Biochemist: The target is a GIY-YIG domain-containing protein from Alteromonadaceae. Its largely helical site mixes nonpolar side chains with lysines and amides, so how can a nanobody cover the greasy parts while accommodating the polar ones?

The target sequence is: MAQSITANAGSTHQGSINTQWYLYLIENKLGQLYTGITTEPKRRIAQHRGELKGGAKALKGKSPLVFRAVFEVANKSEASKLEYAVKKMSRLQKDNIINKGQLNELPCIKSQFDV

The starting nanobody is: QVQLVESGGGLVQAGGSLRLSCAASGRLSDIIFLGWFRQAPGKERDIVAAISLNDGDTYYADSVKGRFTISRDNAKNTVYLQMNSLKPEDTAVYYCNAASVNLDTNRITFSWGQGTQVTVSS

Here is the predicted structure of the unmutated complex.
Amino acid sequence: MAQSITANAGSTHQGSINTQWYLYLIENKLGQLYTGITTEPKRRIAQHRGELKGGAKALKGKSPLVFRAVFEVANKSEASKLEYAVKKMSRLQKDNIINKGQLNELPCIKSQFDV
Amino acid sequence: QVQLVESGGGLVQAGGSLRLSCAASGRLSDIIFLGWFRQAPGKERDIVAAISLNDGDTYYADSVKGRFTISRDNAKNTVYLQMNSLKPEDTAVYYCNAASVNLDTNRITFSWGQGTQVTVSS
């Protein structure tokens, strides 16, 4: 069960907290794929849709946005490395991830975050 | 199963230039990108520049934009990093890096060279 740590001025960590990282692929209205990482996929896509502040400029004005893949990743370091590698993949390579629902033998769990 | 051999490092005065080379051999067909990372003493290994083998698109860390240029010679399977206007802050071990993907498992593998030292004196 994943928990997010939200840091604000004066915040402290709770006792035992697991922060779950995710890597995702979002398709925009033009069929283009966007790669990102987050600890809260539902909140992140809401940001990208303009429903919350902080969405990526690349996705601004390009709704509808849909997850095409979401993977659990062990930690932020691994998520960041995978994010960079996936961003540099060809469209065919990204399509293969989506079609097989697999990255580094991690299963795709996008249905848990369809909104 | 990608082997990477770097060369071109050395000592240079601030404002000078160096050109790093990385020769890739072995299983090259699955490579997503080739790039350069660097590690200064006591710091994490950070990306410097990368070039996508799929479309030739390039990436540069903000700290090197406008000063460093990554390029590729497809005939020699070699990637270059031209480093201009060097600063003492650029002092690090520079590592060539390849990222590959296995299309059956979608496993991503990173391969590293042994590194080449770049030292920029003030």

Structural biologist: It begins with CDR1 and CDR2 around target Y84 and K88, and CDR3 reaching across target A85 and M89 toward N104. All structures and effects here are expectations from a prediction model, and real binding may differ. Numbering is sequential along each chain, with no antibody scheme, and substitutions are always in the binder.

Biochemist: What does R107->Y in CDR3 do?

Structural biologist: It is superior by the score and becomes the current lead. Arginine forms a salt bridge with target E105, whereas tyrosine hydrogen-bonds to it and also lies against target N104. The ring may cover this loop better, but the pose shifts too, bringing binder D55 into a salt bridge with target K88, so the gain need not be local.

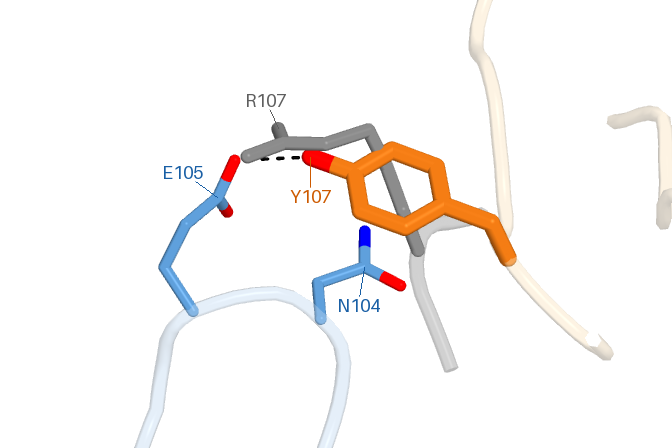
R107->Y beside target N104 and E105, with the old side chain gray, the new one orange and target residues blue. Here and below, any dashes link polar atoms that lie close in one sampled model; the discussion ignores those that don't recur across predictions.

Biochemist: And N97->Y, at the base of CDR3?

Structural biologist: That is predicted to bind more weakly than the current lead, so N97 stays. Asparagine only grazes target K81, and tyrosine finds no lasting partner. Losing so faint a contact hardly explains the decline.

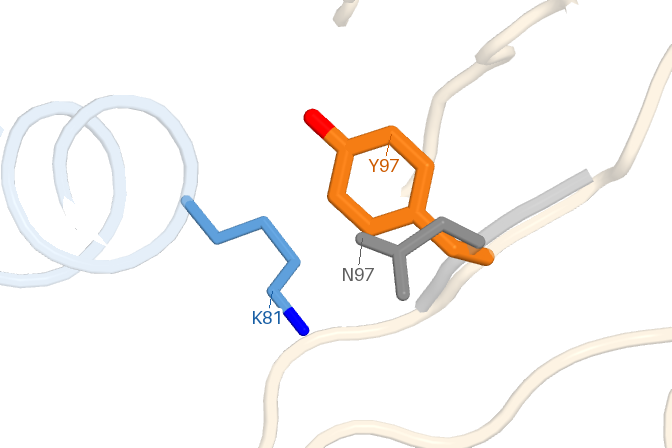
N97->Y near target K81.

Biochemist: What about L103->F in the same loop?

Structural biologist: The score is essentially unchanged, and leucine is kept. Phenylalanine rests against target Q93, which leucine scarcely reaches, but the bridge from binder D55 to target K88 disappears. The two effects may cancel.

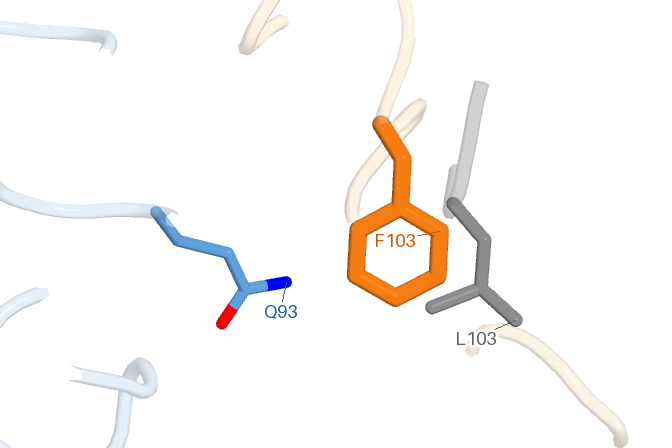
L103->F near target Q93.

Biochemist: How does I108->H in CDR3 fare?

Structural biologist: It is far inferior by the score and is dropped. Isoleucine sits against target A85 and M89 while its backbone hydrogen-bonds to target N104. With histidine, the model cannot place the binder reliably. A flat, polar ring probably suits this nonpolar patch poorly.

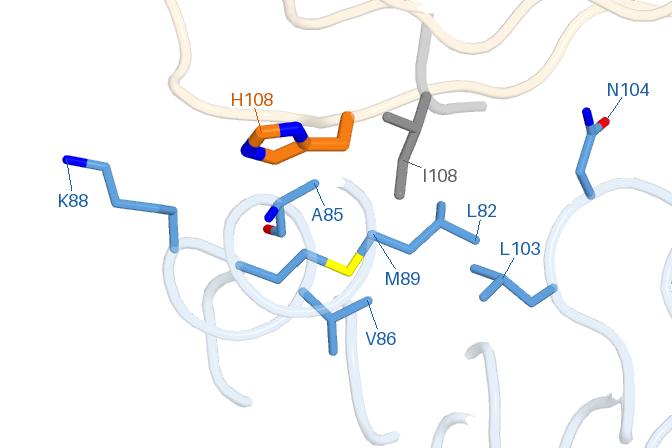
I108->H amid target residues including A85, M89 and N104.

Biochemist: In CDR2, what comes of S52->W?

Structural biologist: Predicted binding is tighter, and this becomes the current lead. Serine touches only target K88. Tryptophan keeps that contact, lies against target Y84 and hydrogen-bonds to its backbone, while binder I32 regains contact with target K88. The broad indole plausibly helps by covering both the aromatic ring and the lysine's hydrocarbon stem.

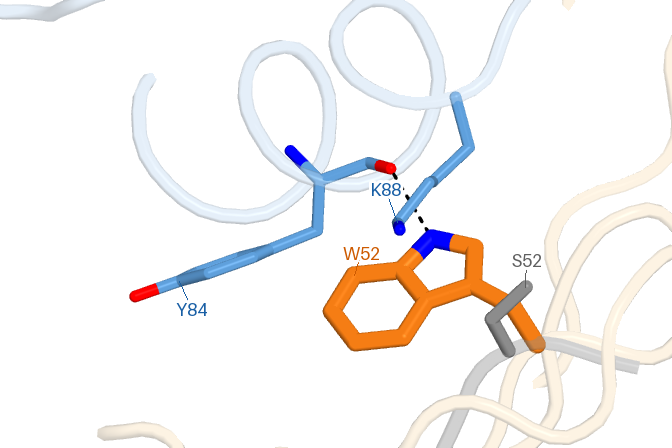
S52->W with target Y84 and K88.

Biochemist: What happens with I108->M?

Structural biologist: It is predicted to bind much more weakly, so isoleucine remains. Methionine preserves the backbone bond to target N104 and the contact with M89, but trades target A85 for V86 and L103. Binder I32 also loses target K88. I infer that being nonpolar is insufficient here, and that a compact, branched shape matters.

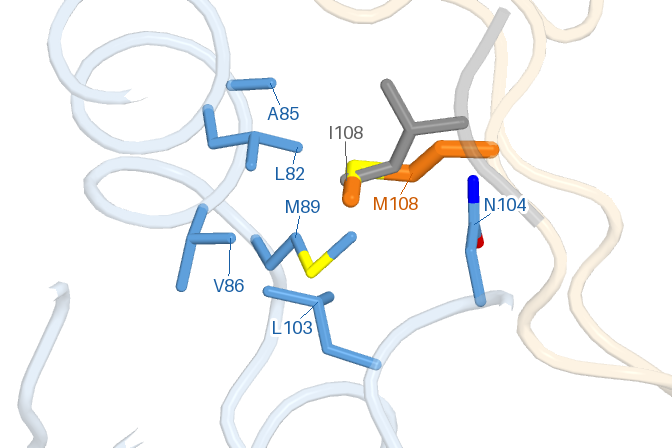
I108->M among target A85, V86, M89, L103 and N104.

Biochemist: Suppose I32->F in CDR1 comes together with Y107->K and I108->F.

Structural biologist: The combination is far inferior by the score and is discarded. No trustworthy pose emerges to compare with the current lead, where the two isoleucines share target A85 and M89 and Y107 bonds to target E105. Position 108 is a suspect given its earlier sensitivity, but the three effects cannot be separated.

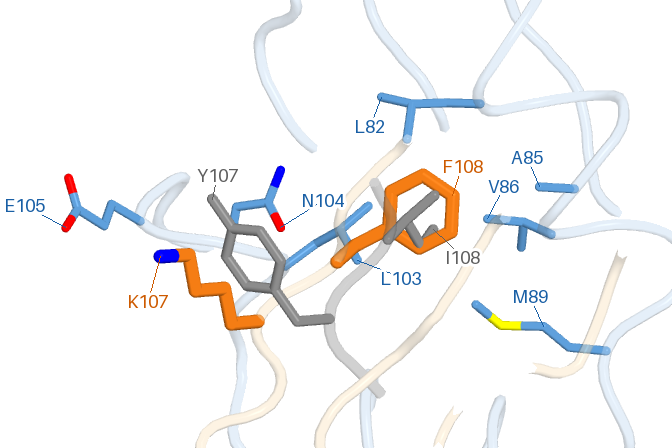
I108->F and Y107->K near target A85, M89, N104 and E105.

Biochemist: What is the result of D57->S in CDR2?

Structural biologist: Weaker binding is predicted, and aspartate stays. Its salt bridge to target K88 gives way to a hydrogen bond from neutral serine. Binder Y59 gains a hydrogen bond to target Y84, while binder I32 loses target K88. The lysine seems to prefer a charged partner.

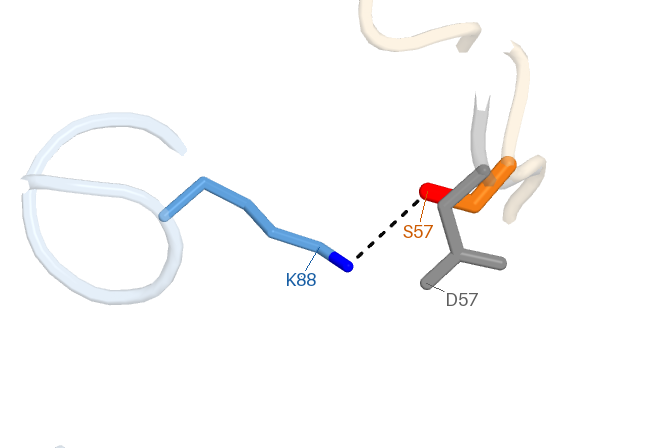
D57->S beside target K88.

Biochemist: And I108->L?

Structural biologist: By the score it is inferior, though less severely than methionine, and it is not adopted. Leucine keeps the contacts with target A85, M89 and N104. Elsewhere, binder F110 gains target A85 and binder I32 loses target K88. Such similar contacts explain little, but moving the branch one carbon outward may spoil the fit.

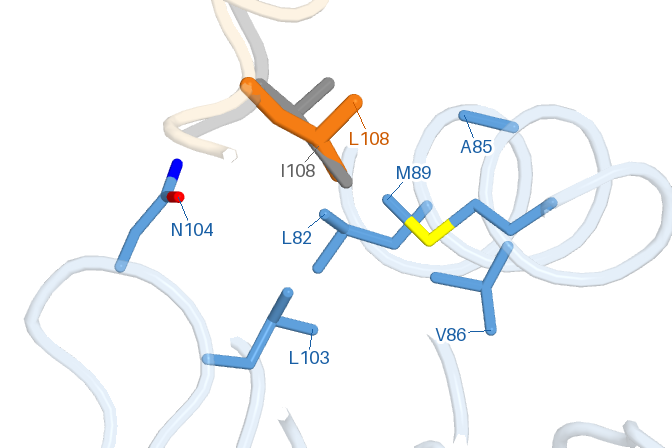
I108->L among target residues including A85, M89 and N104.

Biochemist: This round combines I32->F and F33->I in CDR1 with V101->Q in CDR3. How does it compare?

Structural biologist: It is predicted to bind more weakly, and none of the three is kept. F32 holds target A85 and M89 but lets go of K88. I33 still meets target Y84 and A85, and Q101 adds a hydrogen bond to target Q93. The pose moves, giving binder L103 backbone bonds to target N96 and K100 but breaking the W52 hydrogen bond and the D55 salt bridge. No single substitution can be blamed.

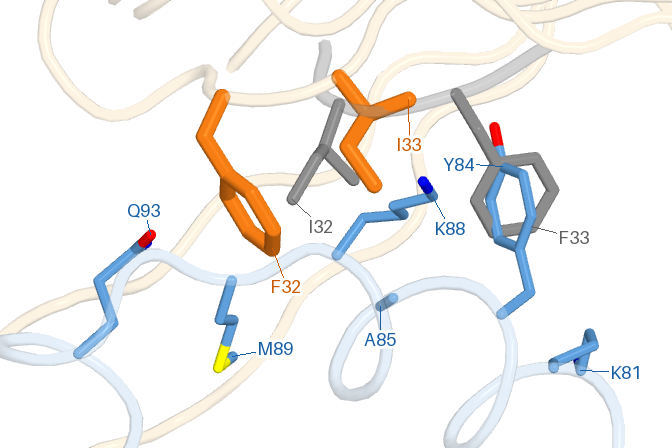
I32->F and F33->I near target Y84, A85, K88 and M89.

Biochemist: What does N97->D bring?

Structural biologist: It comes out level by the score, so the current lead stands. Aspartate turns a glancing contact with target K81 into a salt bridge. However, binder W112 loses that lysine and the positive binder R45 ends up near it, which may offset the new attraction.

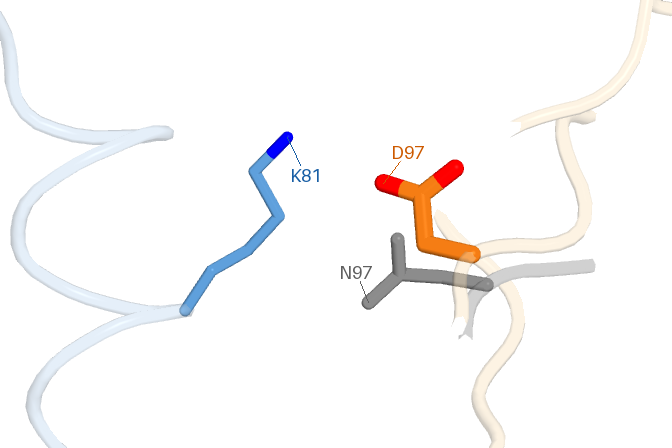
N97->D beside target K81.

Biochemist: How about F33->Y?

Structural biologist: This variant is predicted to bind more tightly and takes over as the current lead. Both rings lie against target Y84 and A85, and the added hydroxyl has no evident partner. Elsewhere, binder N106 gains a hydrogen bond to target N96, while binder I32 loses target K88. A subtle repositioning may be responsible, as the local contacts do not account for the gain.

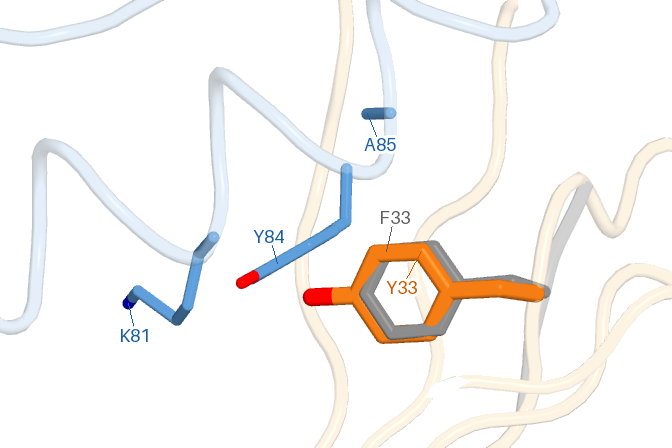
F33->Y near target K81, Y84 and A85.

Biochemist: What follows from D55->V in CDR2, with N97->F and F110->K in CDR3?

Structural biologist: Much weaker binding is predicted, and the set is rejected. The model finds no dependable arrangement for the complex. Valine cannot reproduce the D55 salt bridge to target K88, and lysine puts positive charge where F110 lay against target K81 and L82. Either could hurt, as could the added bulk at 97.

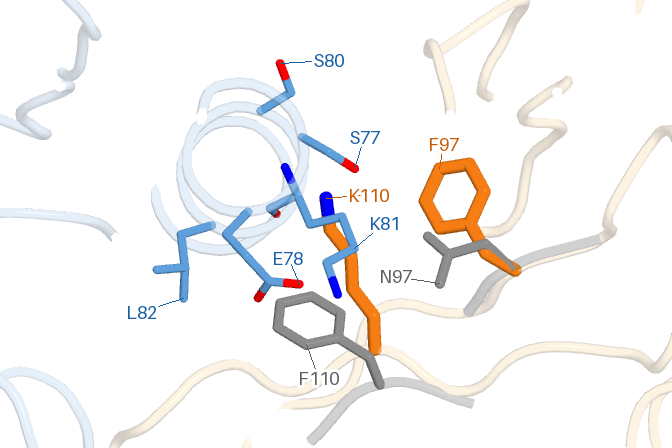
F110->K and N97->F laid onto the earlier design's pose, near target S77, E78, S80, K81 and L82.

Biochemist: And F110->Y alone?

Structural biologist: It is inferior by the score, so phenylalanine is retained. Tyrosine still lies against target K81, but exchanges packing on target L82 for a hydrogen bond to its backbone. That bond may not repay the cost of taking a hydroxyl out of water.

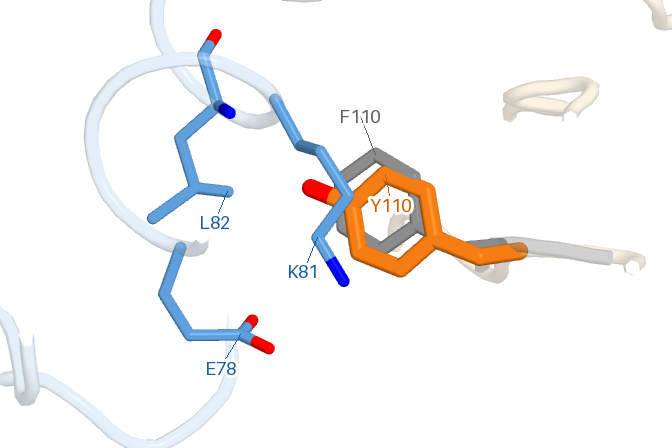
F110->Y near target E78, K81 and L82.

Biochemist: What about I32->L and W52->G, together with N102->D in CDR3?

Structural biologist: The trio is superior by the score, and all three enter the current lead. L32 reaches target A85, K88 and M89, where isoleucine by now touches only A85. Glycine gives up tryptophan's contacts with target Y84 and K87 and only brushes K88. Position 102 makes no persistent contact either way. Binder D55 now also packs against target K88, and binder F110 against target A85. The credit cannot be divided, but tryptophan is evidently dispensable in this combination.

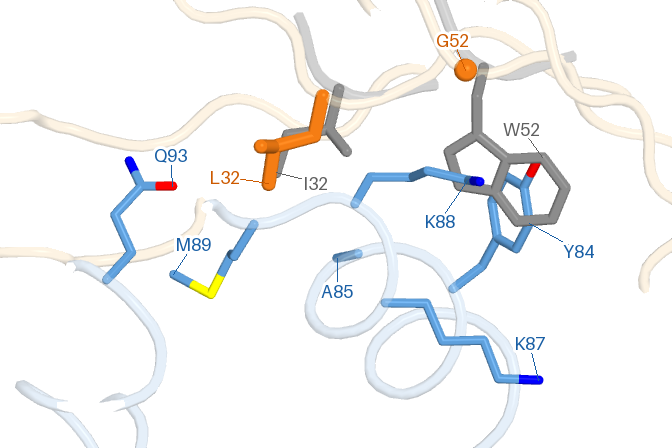
I32->L and W52->G around target Y84, A85, K87, K88 and M89.

Biochemist: How do L32->V, N97->S and N106->Q do together?

Structural biologist: They are predicted to bind more weakly and are not carried forward. The shorter valine loses target M89, and serine loses the faint touch on target K81. Glutamine at 106, in CDR3, keeps the hydrogen bond to target N96 and reaches I97, but drops the bond to the backbone of target Q93. These losses may outweigh gains elsewhere, such as a bond from binder Y33 to the backbone of target K81.

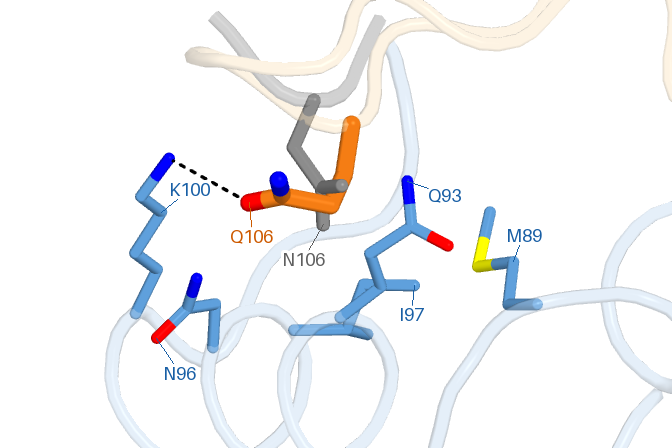
N106->Q near target Q93, N96 and I97.

Biochemist: What does I31->V in CDR1 change?

Structural biologist: Predicted binding is about the same, and isoleucine stays. Neither residue engages the target steadily, which probably explains the tolerance, although binder F110 slips off target A85.

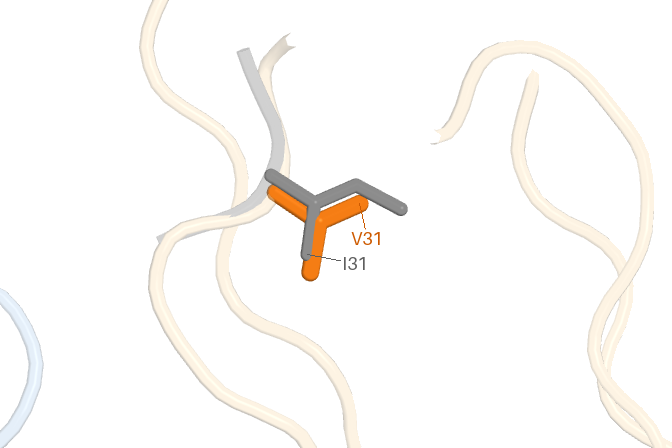
I31->V, with no target residue close enough to be drawn.

Biochemist: And I51->V and D57->Y in CDR2, with A99->G in CDR3?

Structural biologist: That set is inferior by the score, leaving the current lead in place. Position 51 has no stable target contact in either form. Tyrosine barely reaches target K88, forfeiting the salt bridge, and glycine removes alanine's contact with target A85. The lost charge echoes D57->S, though it is not isolated here.

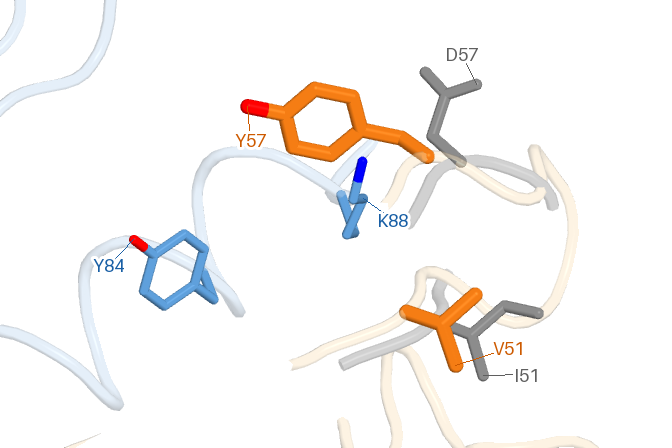
D57->Y and I51->V near target Y84 and K88.

Biochemist: Which design is best overall?

Structural biologist: The one carrying I32->L, F33->Y, S52->G by way of tryptophan, N102->D and R107->Y. It is far superior to the start by the score, and its interface is modelled with confidence.

Its sequence is: QVQLVESGGGLVQAGGSLRLSCAASGRLSDILYLGWFRQAPGKERDIVAAIGLNDGDTYYADSVKGRFTISRDNAKNTVYLQMNSLKPEDTAVYYCNAASVDLDTNYITFSWGQGTQVTVSS

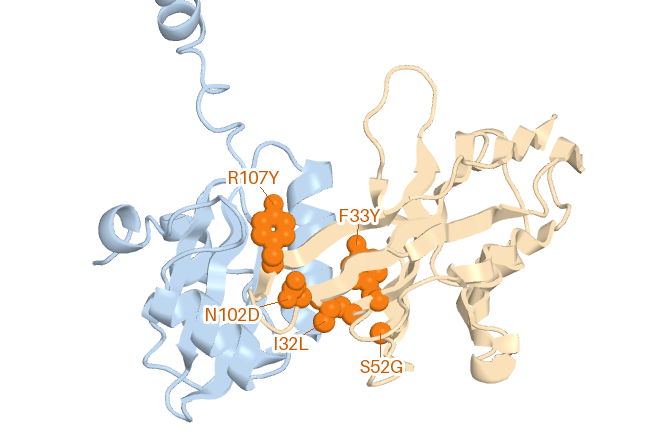
The whole final complex, with the target pale blue, the binder pale orange and side chains that differ from the start as orange spheres.

Biochemist: So what does this target want from a binder?

Structural biologist: The predictions favor nonpolar cover over target A85 and M89, above all from isoleucine at binder 108, joined by L32. They favor aromatics around that patch: binder Y33 and Y59 on target Y84, and F110, F37 and W112 along target K81. Target K88 is best met by the binder's aspartates at 55 and 57. On the polar side, binder N106 bonds to target Q93 and N96, and Y107 to target E105.

They disfavor reshaping 108, even to leucine, removing the charge at 57, and putting tyrosine at 97 or 110. An extra hydrogen bond or salt bridge does not reliably improve predicted binding when existing packing is lost in exchange.